The target is a peptidyl-prolyl cis-trans isomerase from Archangiaceae.

Target sequence: MNRLFPLLSACLLFALSACDGGSSESGDPTQVSYAAALGVDLGAMNRSESGLYTQDLAVGTGATEVSIGRYLEVHYTGWLPDGTQFDSSRGTNKPFEFRFGYDRVIAGWEEGLVGMKAGSKRRLVIPSTLGYGARGSPPVIPPHSVLIFDVEVLTAR

Starting minibinder sequence: SRREELLRRIKELIEEVRERLEEDDDEEARGILLMAEDLYEDFEDDPDGEKDSTIEAYEKRLNFYKRLFEKWKKENQ

Backbone model:
Amino acid sequence: MNRLFPLLSACLLFALSACDGGSSESGDPTQVSYAAALGVDLGAMNRSESGLYTQDLAVGTGATEVSIGRYLEVHYTGWLPDGTQFDSSRGTNKPFEFRFGYDRVIAGWEEGLVGMKAGSKRRLVIPSTLGYGARGSPPVIPPHSVLIFDVEVLTAR
Amino acid sequence: SRREELLRRIKELIEEVRERLEEDDDEEARGILLMAEDLYEDFEDDPDGEKDSTIEAYEKRLNFYKRLFEKWKKENQ
Repeated sequence: MNRLFPLLSACLLFALSACDGGSSESGDPTQVSYAAALGVDLGAMNRSESGLYTQDLAVGTGATEVSIGRYLEVHYTGWLPDGTQFDSSRGTNKPFEFRFGYDRVIAGWEEGLVGMKAGSKRRLVIPSTLGYGARGSPPVIPPHSVLIFDVEVLTAR
Repeated sequence: SRREELLRRIKELIEEVRERLEEDDDEEARGILLMAEDLYEDFEDDPDGEKDSTIEAYEKRLNFYKRLFEKWKKENQ
């Protein structure tokens, strides 16, 4: 199991048996449908070689860029493609603080947050191979899940 | 196998970063080491680790960490 992602600790109490019913390379952002309310438009996003999709929603003006070793405070919201919100720091209005590159976060964040500054807001559409992979994160995240995140960097120090 | 080859390549990056840190300690390089070690663990434990598409995805993650380390070395010469 990966190190803790900043999820509500109660998520582990609702473990459902997840049979691996997905047999494809699914978890590919181009192979899933997105709930209309999410407003995902992959064609408007930048695709990296890893298959990560990013889109700057706001460009921050802070002096310091996100880089390995920085302490970040962020607000984020994460959804599944069907529109289910599985996590957010905004529900408690308490920013998530972590040390970039030191504290374990999913690989899509490791790549996707690079170069943001305080005030930046970025959408990530994350293939399952840069998220929770074939195992998912039961009970909240099924196997082979594409993830959508909006991440706002409040501080980078 | 391709899986064994990728595990070896990840270990090579880990050892290269460790050797460089023995010369001079550095917070950014140490972070790259931690990410490479996590990559090794994640790939080693992946139940789909023999599938070509899975291996290719982990290779891209390795290439990203290698680019981070190459950039760091350039800036710290």

Nothing here is measured: all structures and effects on binding are computed predictions.

## Trial 1

Problem: What do the mutations M35Y and K51R do to the starting binder, the first parent sequence?

Solution: Predicted affinity decreases sharply, so neither is kept. Binder M35, on helix 2, rests against target I68, G101 and E110, while loop residue K51 has no lasting partner. The variant cannot be placed reliably. A rigid ring may not fit where flexible methionine does, but the mutations are not tested separately.

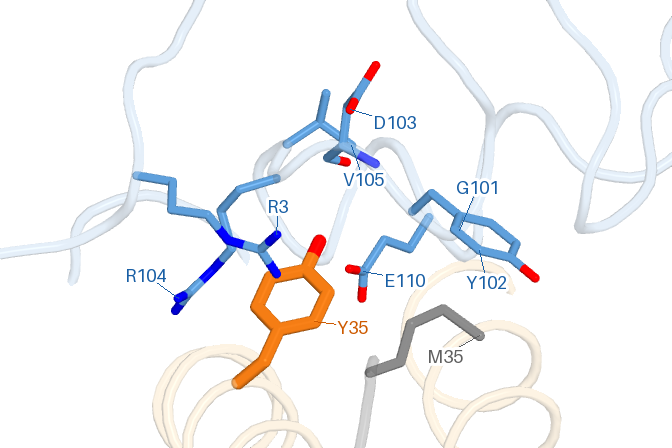
M35Y is overlaid on the earlier pose near target G101 and E110, with the old side chain gray, the new orange and target residues blue. The close-ups each come from a single predicted structure, whose polar contacts are dashed; the text counts only contacts that most of the models share.

## Trial 2

Problem: How do A57I and F64L, on helix 3, fare?

Solution: They are expected to hurt badly and are dropped. Isoleucine keeps target T129 and adds G133 and A134; leucine keeps target E111 but trades E110 for A107. The binder shifts, losing contacts with target R135 and S50, which may outweigh the gains.

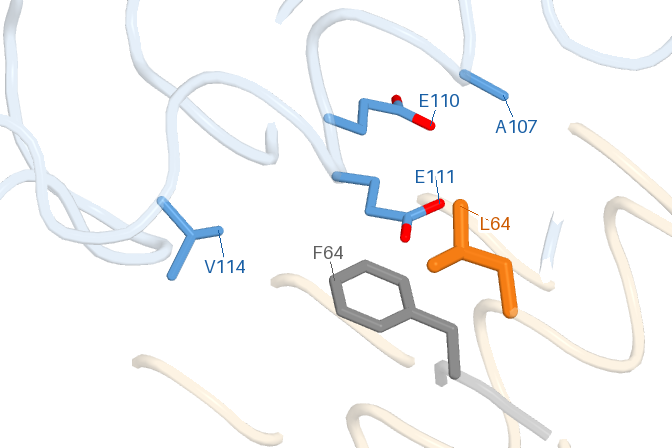
F64L appears with target A107, E110 and E111.

## Trial 3

Problem: What follows from E50D in the loop and S53K on helix 3?

Solution: Predicted affinity increases, and both join the parent sequence. Binder S53 only grazes target E25, and neither new residue holds a steady contact. The binder becomes less negative, but contacts do not explain the gain.

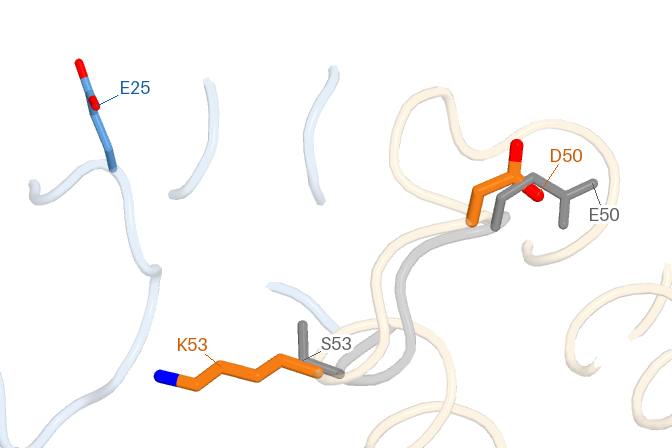
S53K and E50D are shown with target E25.

## Trial 4

Problem: What happens with D48N in the loop and K60Y on helix 3?

Solution: A large decrease in predicted affinity rules them out. Tyrosine removes a positive charge near target R47 and lies against target E49 and S50. However, binder N48 only brushes target A134, where D48 sat closely, and binder P47 loses that partner. A loosened loop may be the cost.

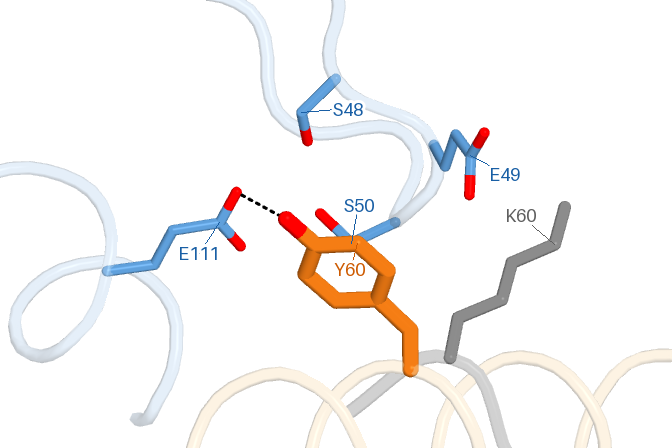
K60Y is drawn with target E49 and S50.

## Trial 5

Problem: What is the effect of E27P on helix 2 with K60R?

Solution: The pair is expected to hurt and is set aside. Proline preserves the backbone hydrogen bond to target Y102 but has no charge to pair with target R99, a plausible cause. Arginine, like lysine, meets target S50.

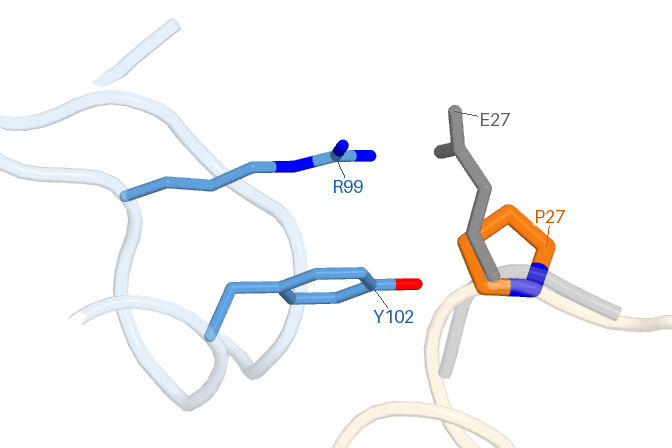
E27P appears with target R99 and Y102.

## Trial 6

Problem: How does the binder respond to E28M on helix 2 and P47Q in the loop?

Solution: Its predicted affinity decreases steeply; neither stays. Methionine retains the contact with target I68, but glutamine gives up proline's hold on target A134 and R135. Proline's rigid ring may shape the loop for that surface.

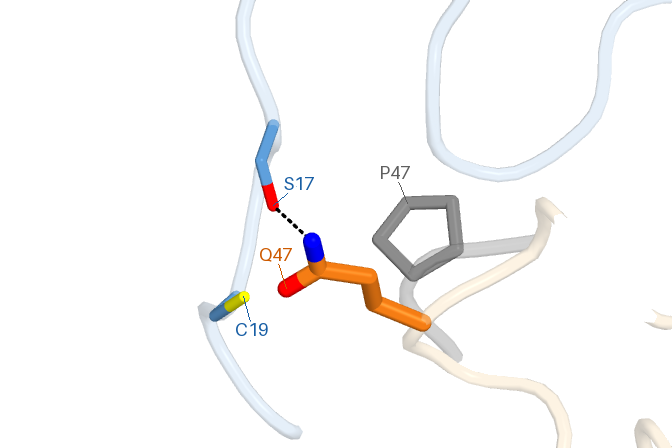
P47Q is shown with target S17 and C19, the old binder overlaid on the new pose.

## Trial 7

Problem: What comes of G31V and L34F, both on helix 2?

Solution: Together they are expected to hurt greatly, and the parent sequence stands. Binder G31 skims target I68, G101 and Y102, and binder L34 leans on that same tyrosine. Enlarging both might crowd the patch, though the variant has no trustworthy placement to show it.

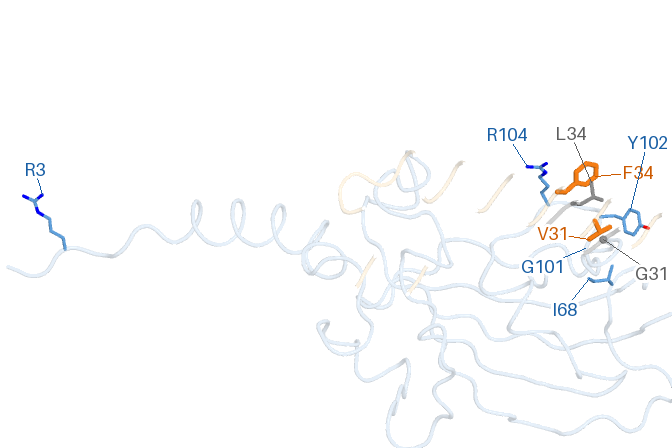
G31V and L34F appear with target I68, G101 and Y102.

## Trial 8

Problem: What if D48N accompanies R61L on helix 3?

Solution: Predicted affinity decreases markedly, so both are discarded. Asparagine again slackens the contact with target A134, and binder position 61 moves from target A107 to L130. D48N now features in two setbacks, though never alone.

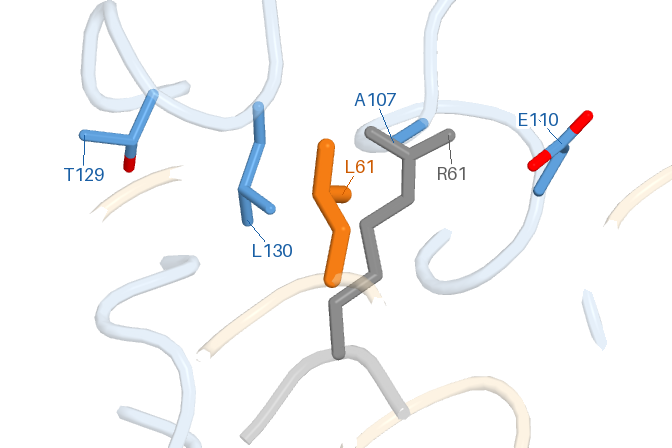
R61L is drawn with target A107 and L130.

## Trial 9

Problem: How do D45I on helix 2 and A57L fare?

Solution: They are expected to hurt severely and are dropped. Leucine touches target T129, as alanine does. Isoleucine loses the backbone hydrogen bond to target R135, and binder D48 leaves target A134, suggesting a disturbance that spreads into the loop.

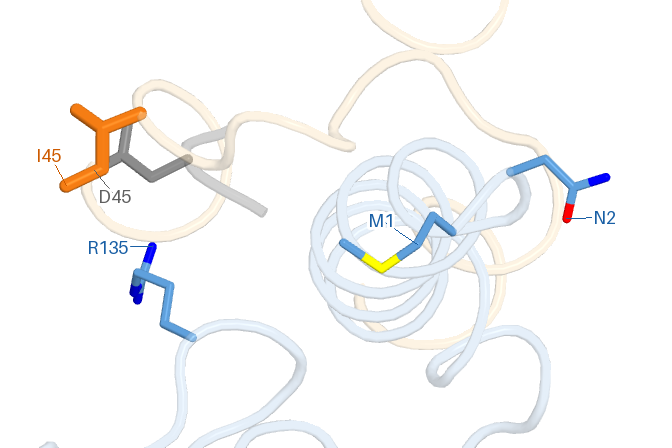
D45I appears with target M1, N2 and R135.

## Trial 10

Problem: What results from L34W with L68I on helix 3?

Solution: The decrease in predicted affinity is large, and neither is kept. Tryptophan, despite its size, still rests only on target Y102, while isoleucine loses a faint touch on target I68. Contacts form elsewhere with target H144, T129 and L130, but binder P47 leaves target R135. These mixed changes offer no clear cause.

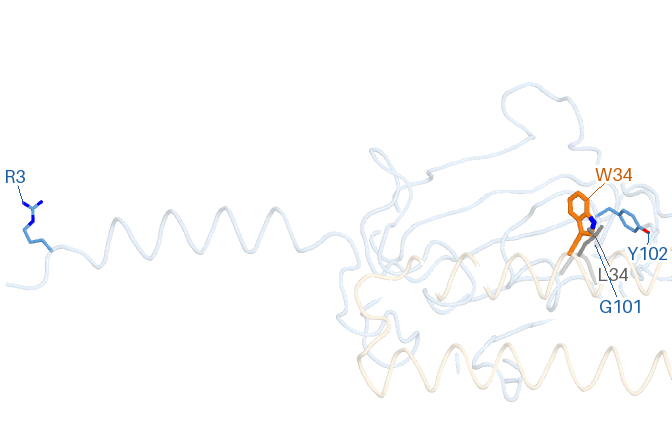
L34W is shown with target G101 and Y102.

## Trial 11

Problem: What do I32W on helix 2 and F64Y do?

Solution: Predicted affinity decreases sharply, leaving the parent sequence unchanged. The positions keep their respective partners, target I68 and E111. Binder E28 loses target I68, perhaps displaced by the bulky tryptophan, and new contacts with target H144 and L130 apparently do not compensate.

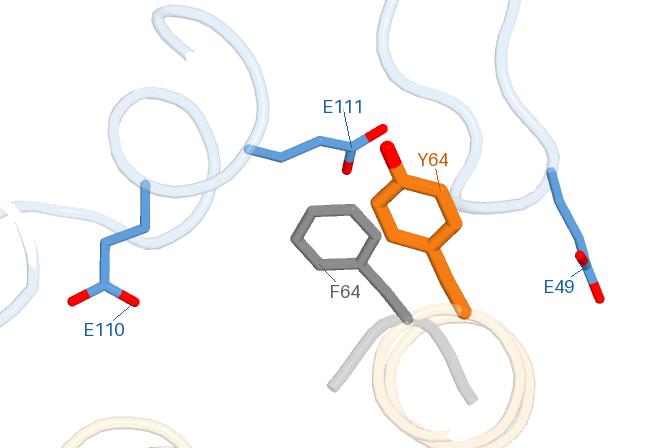
F64Y appears with target E49, E110 and E111.

## Trial 12

Problem: What happens when D45V joins P47W?

Solution: This combination is expected to hurt badly and is rejected. Both positions let go of target R135, and tryptophan also misses target A134. The binder shifts, and its D38 and E41 lose their salt bridges to target R104, so this corner may help position helix 2.

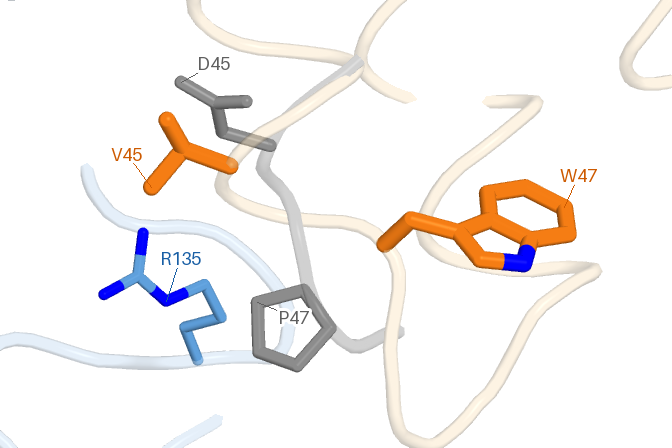
P47W and D45V are shown with target R135, the old binder overlaid on the new pose.

## Trial 13

Problem: What follows from E41A on helix 2 with R61K?

Solution: Predicted affinity decreases greatly; neither carries forward. Lysine keeps the contact with target A107, but alanine cannot form glutamate's salt bridge to target R104. Binder D45 also loses target R135, and binder P47 loses target A134. Any of these losses could contribute.

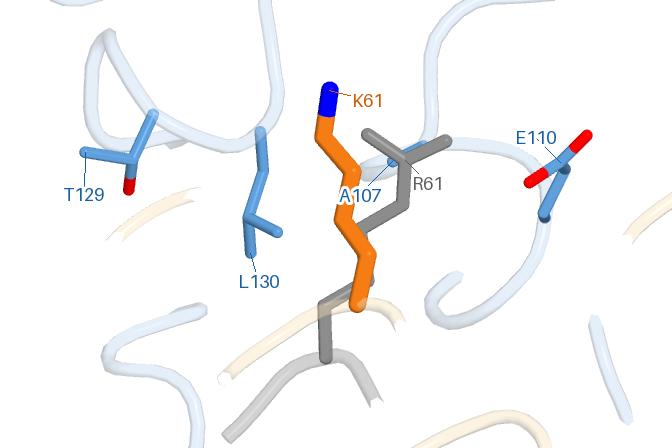
R61K is drawn with target A107, E110 and L130.

## Trial 14

Problem: How do L34F and D38N, a turn apart on helix 2, fare?

Solution: They are expected to help, and both enter the parent sequence. Where leucine meets only target Y102, phenylalanine spreads across target G101, Y102, D103 and R104. Asparagine exchanges salt bridges to target R3 and R104 for a hydrogen bond to R104, and removes a negative charge beside target E110. Binder E27 and R61 also gain packing. Broader contact and less repulsion may both matter. In hindsight, trial 7 may reflect G31V or its combination with L34F.

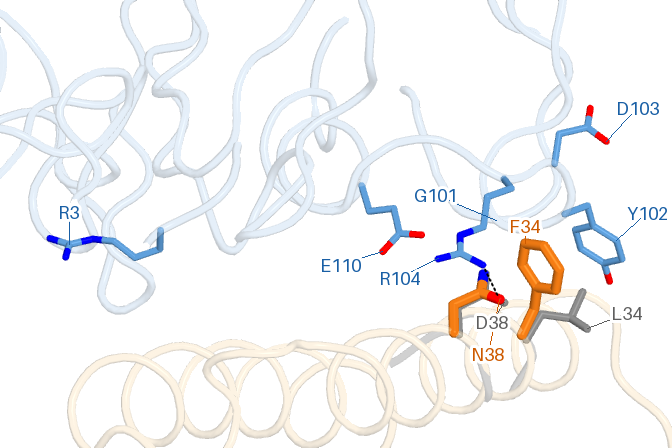
L34F and D38N appear with target Y102, R104 and E110.

## Trial 15

Problem: What is the effect of F64M and Y65W on helix 3?

Solution: Predicted affinity decreases, so the pair is dropped. Methionine adds target S50 to E111. Tryptophan lies against target E110 without tyrosine's hydrogen bond, and binder E27 loses packing with target R99. The missing hydroxyl may matter, although binder N38 now bonds to target E110.

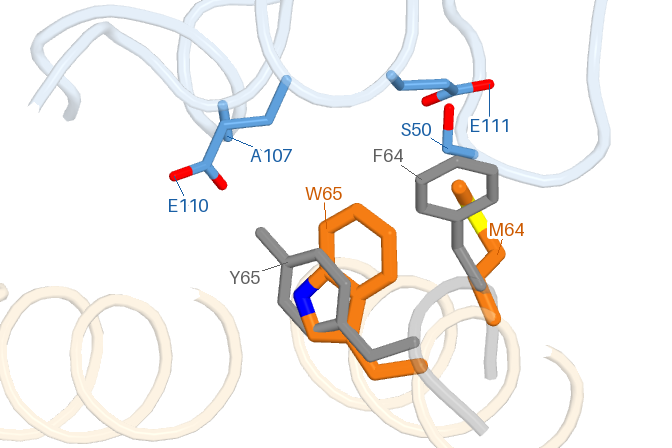
F64M and Y65W are shown with target S50, E110 and E111.

## Trial 16

Problem: What comes of F34Y with F64I?

Solution: Predicted affinity is essentially unchanged, and the parent sequence stays. Tyrosine retains only target Y102, whereas isoleucine reaches target S50 and L130 as well as E111. The binder shifts, gaining a hydrogen bond to target T129 and losing one to target R135, among other changes. Gains and losses seem to cancel.

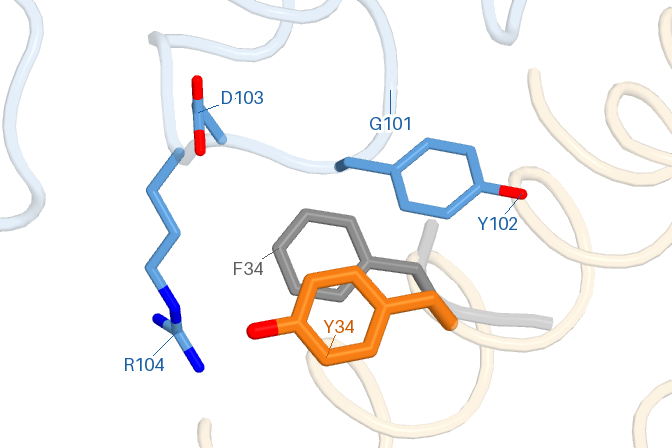
F34Y appears with target G101, Y102, D103 and R104.

## Trial 17

Problem: What do K53R and R61N, both on helix 3, do?

Solution: They are expected to hurt substantially and are discarded. Binder position 53 loses a glancing touch on target E25. Asparagine bonds to the backbone of target T129 and keeps L130 but misses A107, perhaps for lack of reach. Binder N38 also loses its hydrogen bond to target R104.

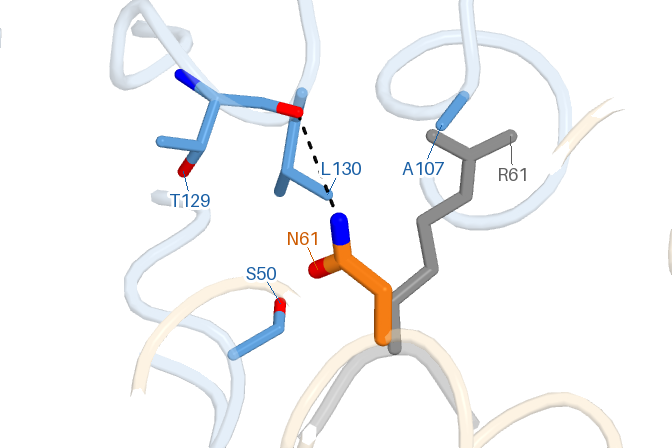
R61N is drawn with target A107, T129 and L130.

## What the predictions favor

The best design comes from trial 14 and carries L34F, D38N, E50D and S53K. Its predicted affinity is far higher than the starting binder's, and its interface is modelled with confidence.

Final sequence: SRREELLRRIKELIEEVRERLEEDDDEEARGILFMAENLYEDFEDDPDGDKDKTIEAYEKRLNFYKRLFEKWKKENQ

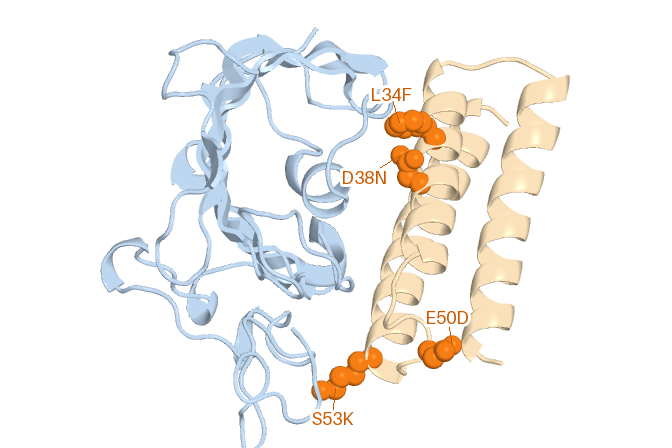
The final complex shows the target in pale blue, the binder in pale orange and the mutated side chains as orange spheres.

Because the mutations come in pairs, preferences at single positions are inferences. On binder helix 2, the predictions favor an acidic E27 for target R99, a phenyl ring at position 34 across target G101 to R104, and flexible M35 against target I68 and E110. Around target R104, they favor neutral, polar N38 with acidic E41 and D42 on the binder, which pairs the arginine's charge while avoiding repulsion from target E110.

Binder D45, P47 and D48 hold target A134 and R135, and every variant that replaces one of these short acids or the proline has much lower predicted affinity. On helix 3, the predictions favor small A57 against target T129, long R61 across target A107 and L130, hydrophobic F64 against target E111, and Y65 hydrogen-bonded to target E110. Binder D50 and K53 are favored together without a clear structural reason.

The predictions discourage loosening the loop, removing the acids at binder positions 27 and 41, and adding bulk indiscriminately: every variant that introduces tryptophan is expected to hurt.